User: The target is a DUF4224 domain-containing protein, and the binder is a nanobody, numbered sequentially along its chain.

Target: MSIVTNEQLVELTGGLTQGAAQKRWIKKALGIDAPRKVDGHPLLTWEQVNREPGTQQRRTAPKWKNAA

Starting nanobody: QVQLQESGGGLVQAGGSLRLSCAASGRTSSIKEVGWFRQAPGKEREFVATIRLKSGITYYTDSVKGRFTISRDNAKNTVYLQMNSLKPDDTAVYYCAAVLVPLRQVRDDELYVYWGQGTQVTVSS

In silico complex, binder last:
Amino acid sequence: MSIVTNEQLVELTGGLTQGAAQKRWIKKALGIDAPRKVDGHPLLTWEQVNREPGTQQRRTAPKWKNAA
Amino acid sequence: QVQLQESGGGLVQAGGSLRLSCAASGRTSSIKEVGWFRQAPGKEREFVATIRLKSGITYYTDSVKGRFTISRDNAKNTVYLQMNSLKPDDTAVYYCAAVLVPLRQVRDDELYVYWGQGTQVTVSS
């Protein structure tokens, strides 16, 4: 199992360099709440990157009346 | 490290067809999804279609379902958007975009990392 390096995290996220920003991007993109390494950057494996998640985009906007 | 180039845009009459191409170069083996977005003058950019390159799973915005087909040719590192039954409302600059992870939220253009420069599609009535 191989770990995504900090340099690779910058590439995957389209240039984000801060660990908190990378973590937010990963959660939005992959649905993964990645734990932080000692240096504060997200711990992400290539197995996680290569796994296709289920998509949430079957509808334009799932709404329910009481959520508005 | 990835470059995208759209082609195939042009002027077409309503009811007509066009096929857009998105040719990728550079580190193309890292690309996991390619999507098409479009932007009409004075409007925000909107999602059109996406394809997951590994599985071939596709998703379309409702207004193009049944008329547009996204496909891939992995040997040529190219993704296509076949656009049939074109309407004046389809007039826009079409952009292809790529991402290096498979997305849970495929319609969110903010998550796409690489972008082409766009190709104009104009549908006359």
């Amino acid at each position: 199992m191989s770990i995504v390096t900090n340099e690779q995290l910058v590439e995957l996220t389209g240039g984000l360099t801060q660990g908190a920003a990378q973590k937010r991007w990963i959660k939005k993109a992959l649905g993964i709440d990645a734990p932080r390494k000692v240096d504060g950057h997200p711990l992400l494996t290539w197995e996680q990157v290569n796994r296709e998640p289920g998509t949430q985009q079957r509808r334009t906007a799932p709404k329910w009346k009481n959520a508005a | 490290q990835v470059q995208l180039q759209e082609s195939g845009g042009g002027l077409v009459q309503a009811g007509g067809s066009l096929r857009l191409s998105c040719a990728a170069s550079g580190r193309t083996s890292s690309i996991k999804e390619v999507g098409w977005f479009r932007q009409a003058p004075g409007k925000e950019r909107e999602f059109v279609a996406t394809i997951r390159l590994k599985s071939g799973i596709t998703y379309y915005t409702d207004s193009v379902k049944g008329r547009f087909t996204i496909s891939r040719d992995n040997a040529k590192n190219t993704v296509y958007l076949q656009m049939n039954s074109l309407k004046p409302d389809d007039t826009a600059v079409y952009y292809c975009a790529a991402v290096l992870v498979p997305l849970r939220q495929v319609r969110d253009d903010e998550l796409y990392v690489y972008w082409g420069q766009g190709t104009q599609v104009t549908v006359s009535s």

Where is the site?

Reply: It spans the target's helical residues E11, L12, W25, K28, A29 and L30, and loop residues G14, E52 and P53. The nanobody's CDR3 makes most of the contact. All structures and binding effects here, however plausible, are computed rather than measured. Each design mutates the incumbent, the best nanobody so far.

User: Binder K32 grazes target N50, Q105 grazes K28, and V113 rests on G14. Tell me if K32→T/Q105→S/V113→Q compromises binding.

Reply: Yes, predicted binding is badly compromised. Q113 keeps target G14 and adds W25 and a hydrogen bond to L12's backbone, but T32 and S105 make no steady contact. Binder V101 also loses L12, which may outweigh the gains.

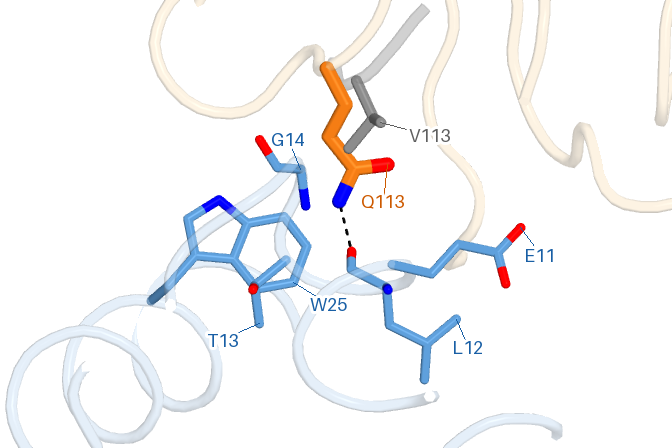
V113→Q near target L12, G14 and W25, with the old side chain gray, the new one orange and the target blue. Only one of the repeated predictions is pictured each time, with dashes for its possible hydrogen bonds; the description keeps to bonds found in a majority of the models.

User: Binder P102 lies against target E52 and P53, while R107 has no steady partner. Does the P102→N/R107→D variant lose affinity?

Reply: No, it gains predicted affinity and becomes the incumbent. N102 keeps both contacts and D107 meets target R59, though binder V101 loses V49. An acid may suit that basic stretch, but either mutation could be responsible.

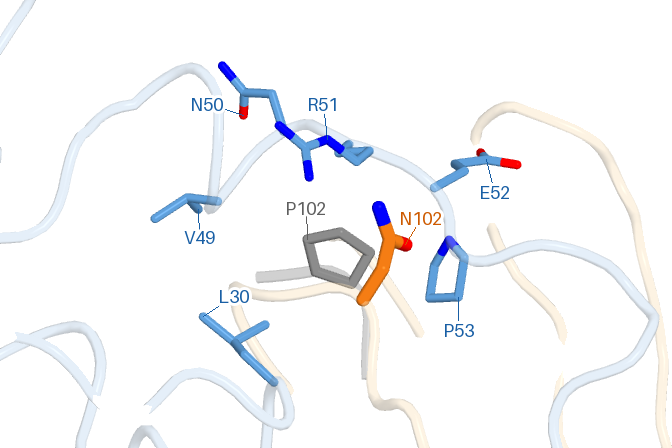
P102→N near target E52 and P53.

User: Binder N102 touches target E52 and P53, and V113 touches G14. Is N102→P/V113→T expected to increase affinity?

Reply: No; a decrease is expected. Both positions keep their partners, and proline adds target L30, so the contacts don't explain the drop.

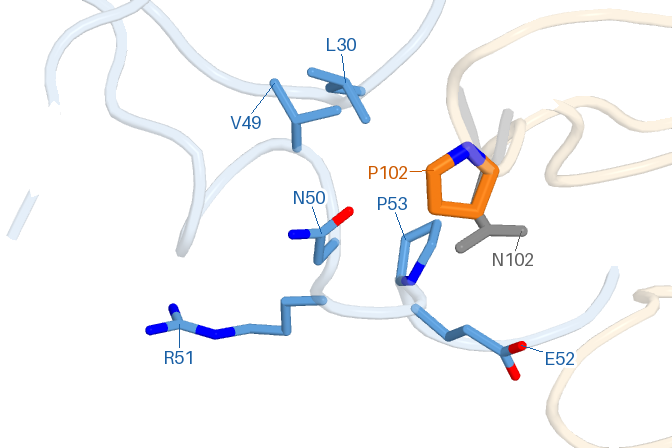
N102→P near target L30, E52 and P53.

User: Binder D107 meets target R59, and L111 covers W25, K28 and A29. I'm curious whether D107→R/L111→V leaves the target bound more firmly.

Reply: No, less firmly in the prediction. The pose shifts, R107 moves to target W64, and binder K32 and R52 lose hydrogen bonds. V111 trades packing on target W25 for a backbone hydrogen bond, perhaps being too short to cover the ring.

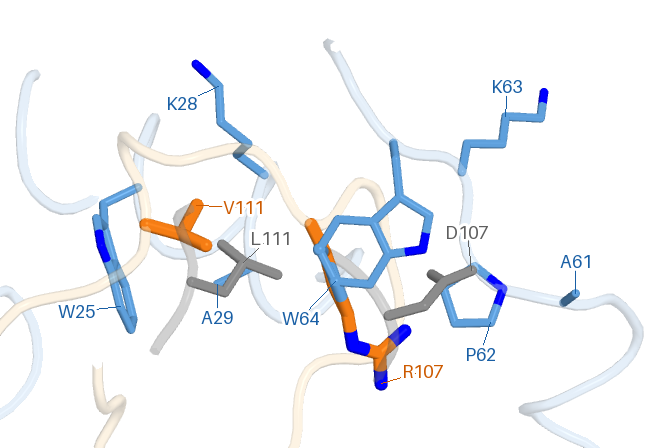
L111→V/D107→R near target W25, K28, A29 and W64.

User: Binder E33 has no steady contact, and L100 packs against target E11 and L12. Would E33→L/L100→V bind weaker or stronger than the incumbent?

Reply: Much weaker, the prediction suggests. No reliable binding arrangement emerges. Valine may fit the target's helix poorly, though the change at 33 could also matter.

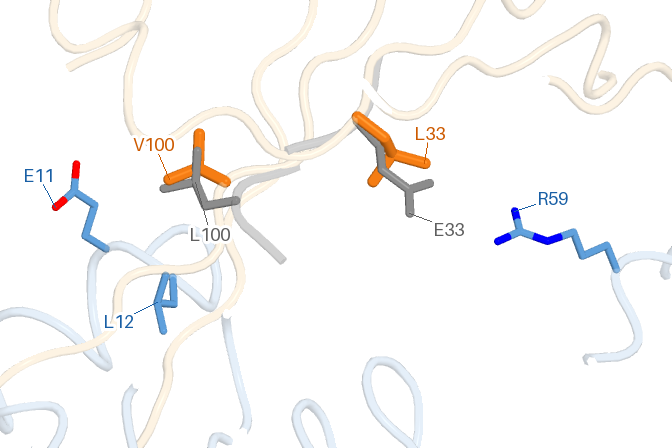
L100→V/E33→L overlaid on the earlier pose, near target E11, L12 and R59.

User: Binder Y59 has no steady partner, L100 touches target E11 and L12, and L111 covers W25, K28 and A29. Tell me if Y59→S/L100→P/L111→A compromises binding.

Reply: Yes, severely in the model, which finds no dependable pose. Replacing both leucines probably removes much of the hydrophobic contact, and proline also constrains the backbone.

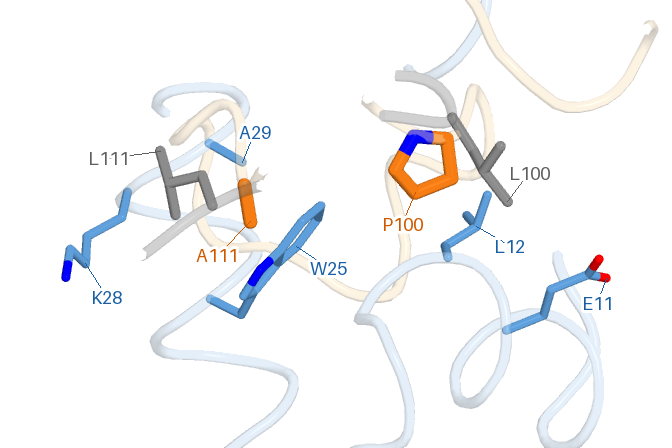
L111→A/L100→P overlaid on the earlier pose, near target L12, W25 and A29.

User: Binder R52 hydrogen-bonds to target P53's backbone, R104 touches L30 and pairs backbones with A29, and D107 meets R59. Does R52→H/R104→Y/D107→R lose affinity?

Reply: No, predicted affinity is about preserved, and the incumbent stays. In a shifted pose, H52 only packs against target P53, Y104 keeps its contacts and adds G31, and R107 reaches K63 and W64. These gains may offset losses such as binder V99's contact with W25.

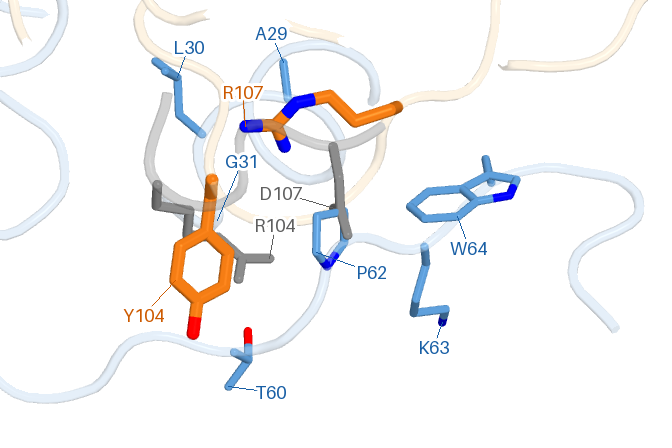
R104→Y/D107→R near target A29, G31, K63 and W64.

User: Binder L103 sits on target A29, and D109 forms a salt bridge with K63. Is L103→Y/D109→L expected to increase affinity?

Reply: No; a large decrease is expected, with no trustworthy pose. Tyrosine may fit badly against the small alanine, and leucine cannot form the salt bridge.

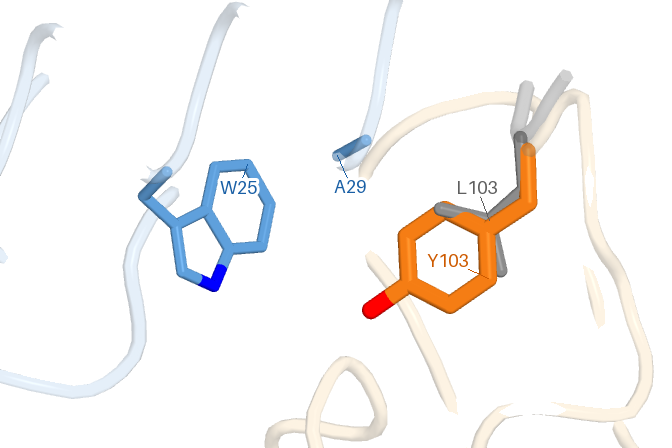
L103→Y near target W25 and A29.

User: With binder L103 on target A29 and D107 on R59, does L103→Y/D107→F hold the target more firmly?

Reply: No, far less firmly, as modelled, and the placement is uncertain. Tyrosine at 103 is shared with the previous design, making it a suspect, though it never appears alone.

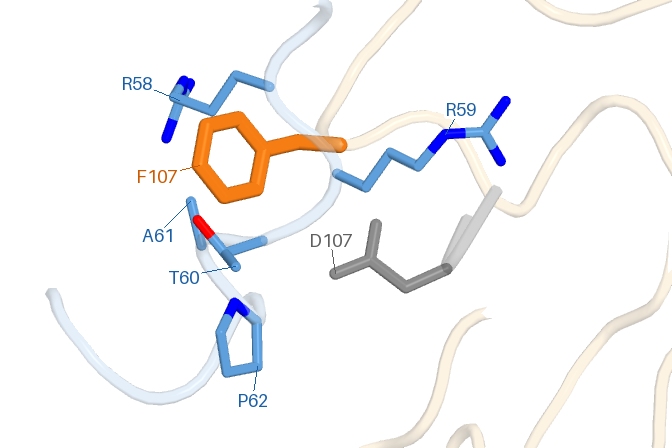
D107→F overlaid on the earlier pose, near target R58 and R59.

User: In the incumbent, binder K32 hydrogen-bonds to target N50, and Y114 grazes E11. Would K32→S/Y114→R bind weaker or stronger?

Reply: Much weaker, by prediction, with no convincing complex. Serine may be too short to reach target N50, or losing the tyrosine may unsettle CDR3.

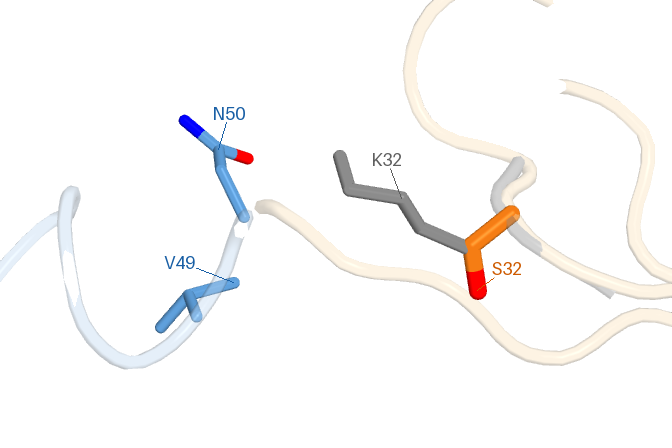
K32→S overlaid on the earlier pose, near target V49 and N50.

User: Binder R52 bonds to target P53's backbone, N102 touches E52 and P53, and L103 touches A29. Tell me if R52→F/N102→D/L103→F compromises binding.

Reply: Yes, predicted binding falls steeply, and no pose is reliable. Aspartate may repel target E52, while phenylalanine cannot make arginine's hydrogen bond and may fit poorly at 103.

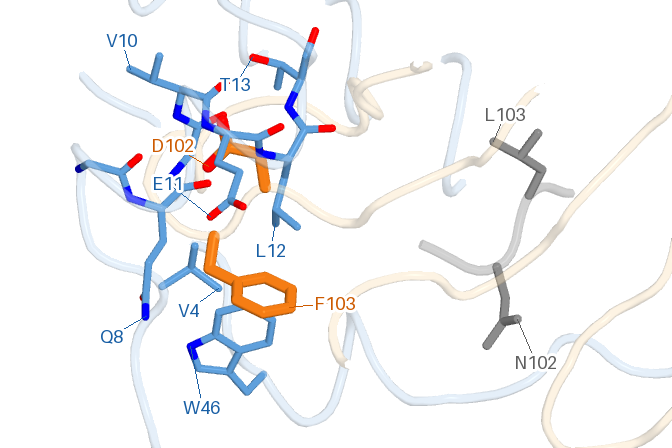
L103→F/N102→D overlaid on the earlier pose, near target Q8, L12 and W46.

User: Binder I57 grazes target E52, N102 touches E52 and P53, and D107 meets R59. Does I57→S/N102→K/D107→S lose affinity?

Reply: Yes, much predicted affinity is lost, and the arrangement is unresolved. Lysine might seem suited to target E52, but its length could be awkward here. The cause isn't isolated.

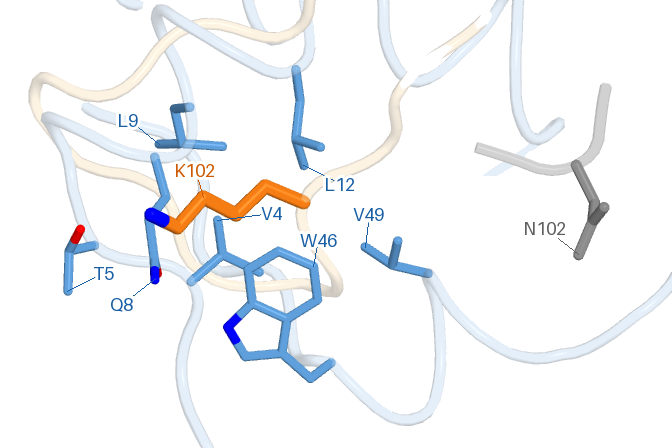
N102→K overlaid on the earlier pose, near target L12, W46 and V49.

User: Binder L100 touches target E11 and L12, and D108 now only brushes K28 and K63. Is L100→Y/D108→S expected to increase affinity?

Reply: No; a large decrease is expected. Y100 keeps both partners, but S108 has none, and binder V101 loses target L12. The larger ring may disturb its neighbor's packing.

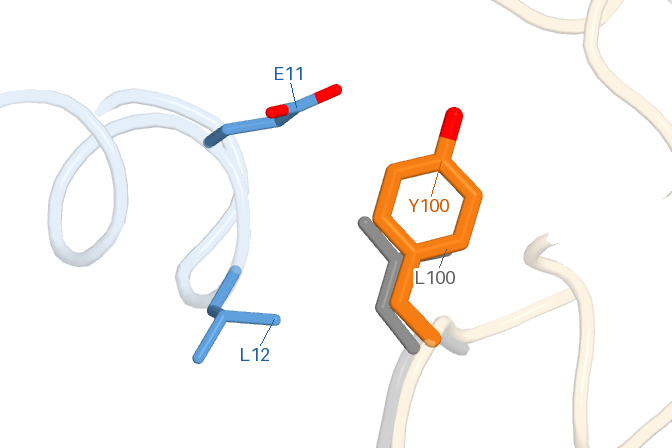
L100→Y near target E11 and L12.

User: Binder S55 hydrogen-bonds to target E52, V106 has no steady contact, and D107 meets R59. I'd like to know whether S55→I/V106→Q/D107→W binds more firmly.

Reply: No, less firmly in the model. W107 adds target A61, Q106 finds no partner, and I55 only brushes E52. Binder N102 gains a hydrogen bond to E52, but losing those from binder S55 and R52 may cost more.

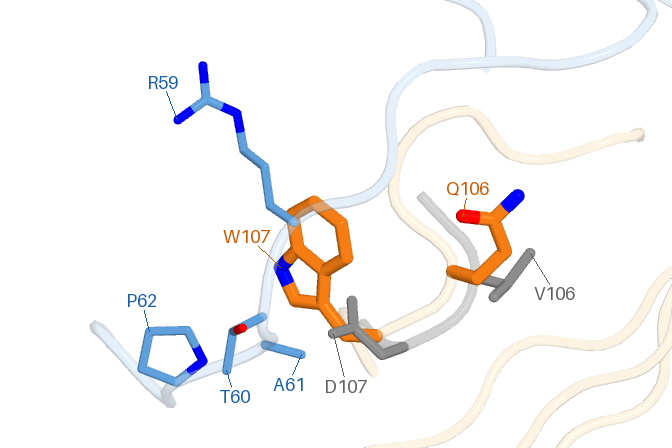
D107→W/V106→Q near target R59 and A61.

User: Binder V99 rests on target W25, and L100 on E11 and L12. Would V99→I/L100→V bind weaker or stronger?

Reply: Much weaker, the model suggests, with no credible pose. Both mutations are conservative, so shape probably matters here as well as hydrophobicity.

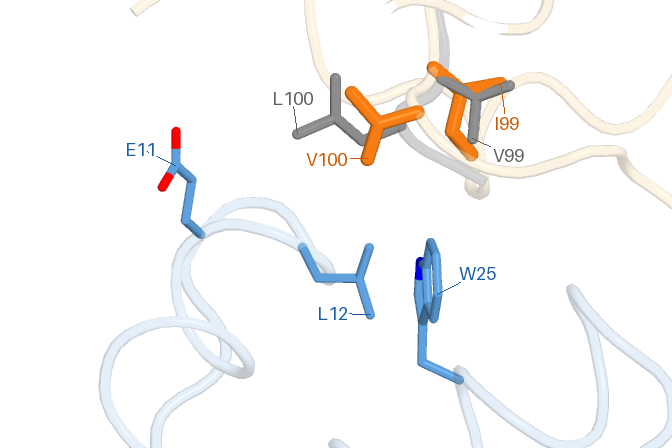
L100→V/V99→I near target E11, L12 and W25.

User: Binder L103 touches target A29, and D107 touches R59. Tell me if L103→E/D107→S compromises binding.

Reply: Yes, heavily in the prediction, leaving the pose undetermined. A charge probably suits the nonpolar contact with A29 poorly, though serine may contribute.

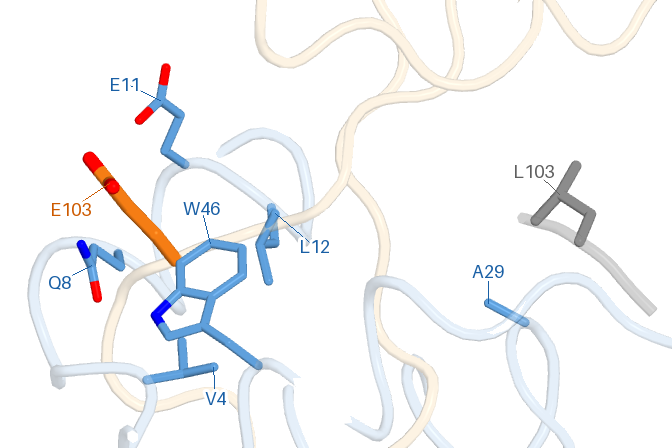
L103→E overlaid on the earlier pose, near target L12, A29 and W46.

User: Binder E33 has no steady partner, I57 grazes target E52, and R104 touches L30 and pairs backbones with A29. Does E33→Q/I57→T/R104→A lose affinity?

Reply: No, it gains predicted affinity and becomes the incumbent. A104 keeps those contacts, adding target P53 and a backbone bond to Q56. Binder N102 bonds to N50's backbone, while Q33 and T57 add no contacts. Alanine may let the loops settle closer, though credit can't be assigned.

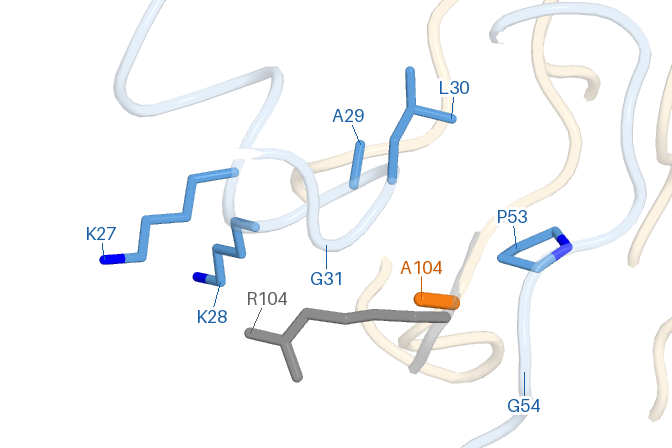
R104→A near target A29, L30 and P53.

User: Binder R52 now forms a salt bridge with target E52, as E110 does with K28. A104 touches A29, L30, P53 and Q56. Is R52→K/A104→H/E110→I expected to increase affinity?

Reply: No; a decrease is expected. H104 adds target G31 and G54, but K52 turns to T55 and I110 only skims W25 and K28. Losing both salt bridges, plus hydrogen bonds from binder N102, probably outweighs the extra contact.

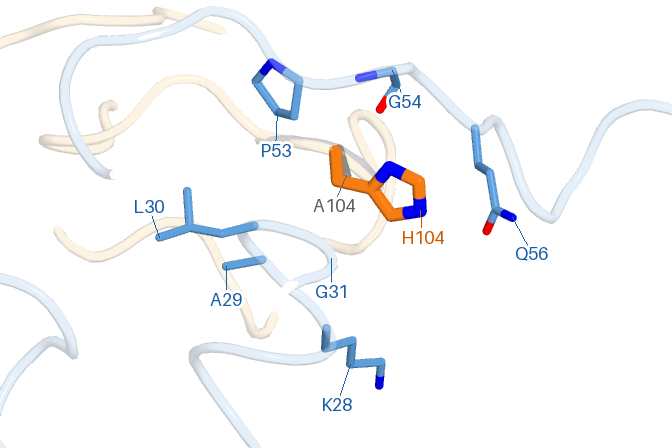
A104→H near target G31, P53, G54 and Q56.

User: Binder A104 touches target L30 and P53 and pairs backbones with A29 and Q56, while V113 rests on G14. I'm curious whether A104→V/V113→I binds more firmly.

Reply: Yes, more firmly in the prediction, so it becomes the incumbent. V104 packs against target Q56 instead of bonding to it and keeps its other contacts, while I113 stays on G14. Slightly larger nonpolar side chains may fill the interface better.

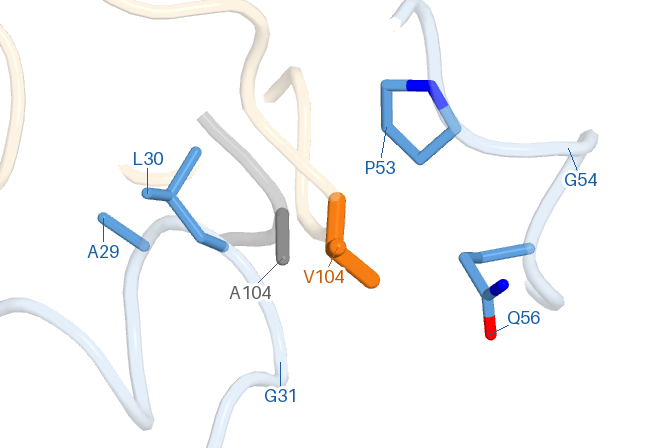
A104→V near target A29, L30, P53 and Q56.

User: Which design is best overall?

Reply: That one, carrying E33→Q/I57→T/P102→N/R104→V/R107→D/V113→I. Its modelled interface is confident, and it is predicted to bind far better than the start.

Final nanobody: QVQLQESGGGLVQAGGSLRLSCAASGRTSSIKQVGWFRQAPGKEREFVATIRLKSGTTYYTDSVKGRFTISRDNAKNTVYLQMNSLKPDDTAVYYCAAVLVNLVQVDDDELYIYWGQGTQVTVSS

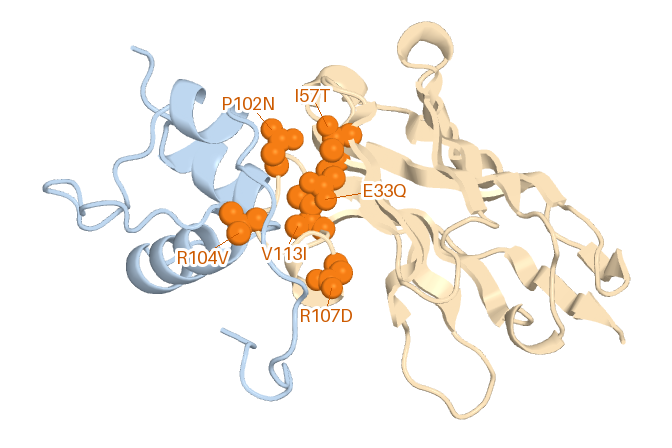
The final complex, with the target pale blue, the binder pale orange and mutated side chains as orange spheres.

User: What does this target want from a binder?

Reply: The predictions favor an aliphatic CDR3 core, with binder V99, L100, V101, L103 and L111 covering target L12, W25, A29 and L30. Binder 104 keeps its backbone bond to A29 with varied side chains. The best design has valine there and isoleucine at 113, against target G14.

Around that core, they favor polar partners: binder R27 for target E11, D108 and E110 for K28, K32 for N50, and R52, S55 and N102 for the loop from R51 to P53.

They disfavor replacing binder L100, L103 or L111, shortening K32, charging 102, making 113 polar, or trading salt bridges for extra packing. Because mutations always come in groups here, each of these preferences remains an inference.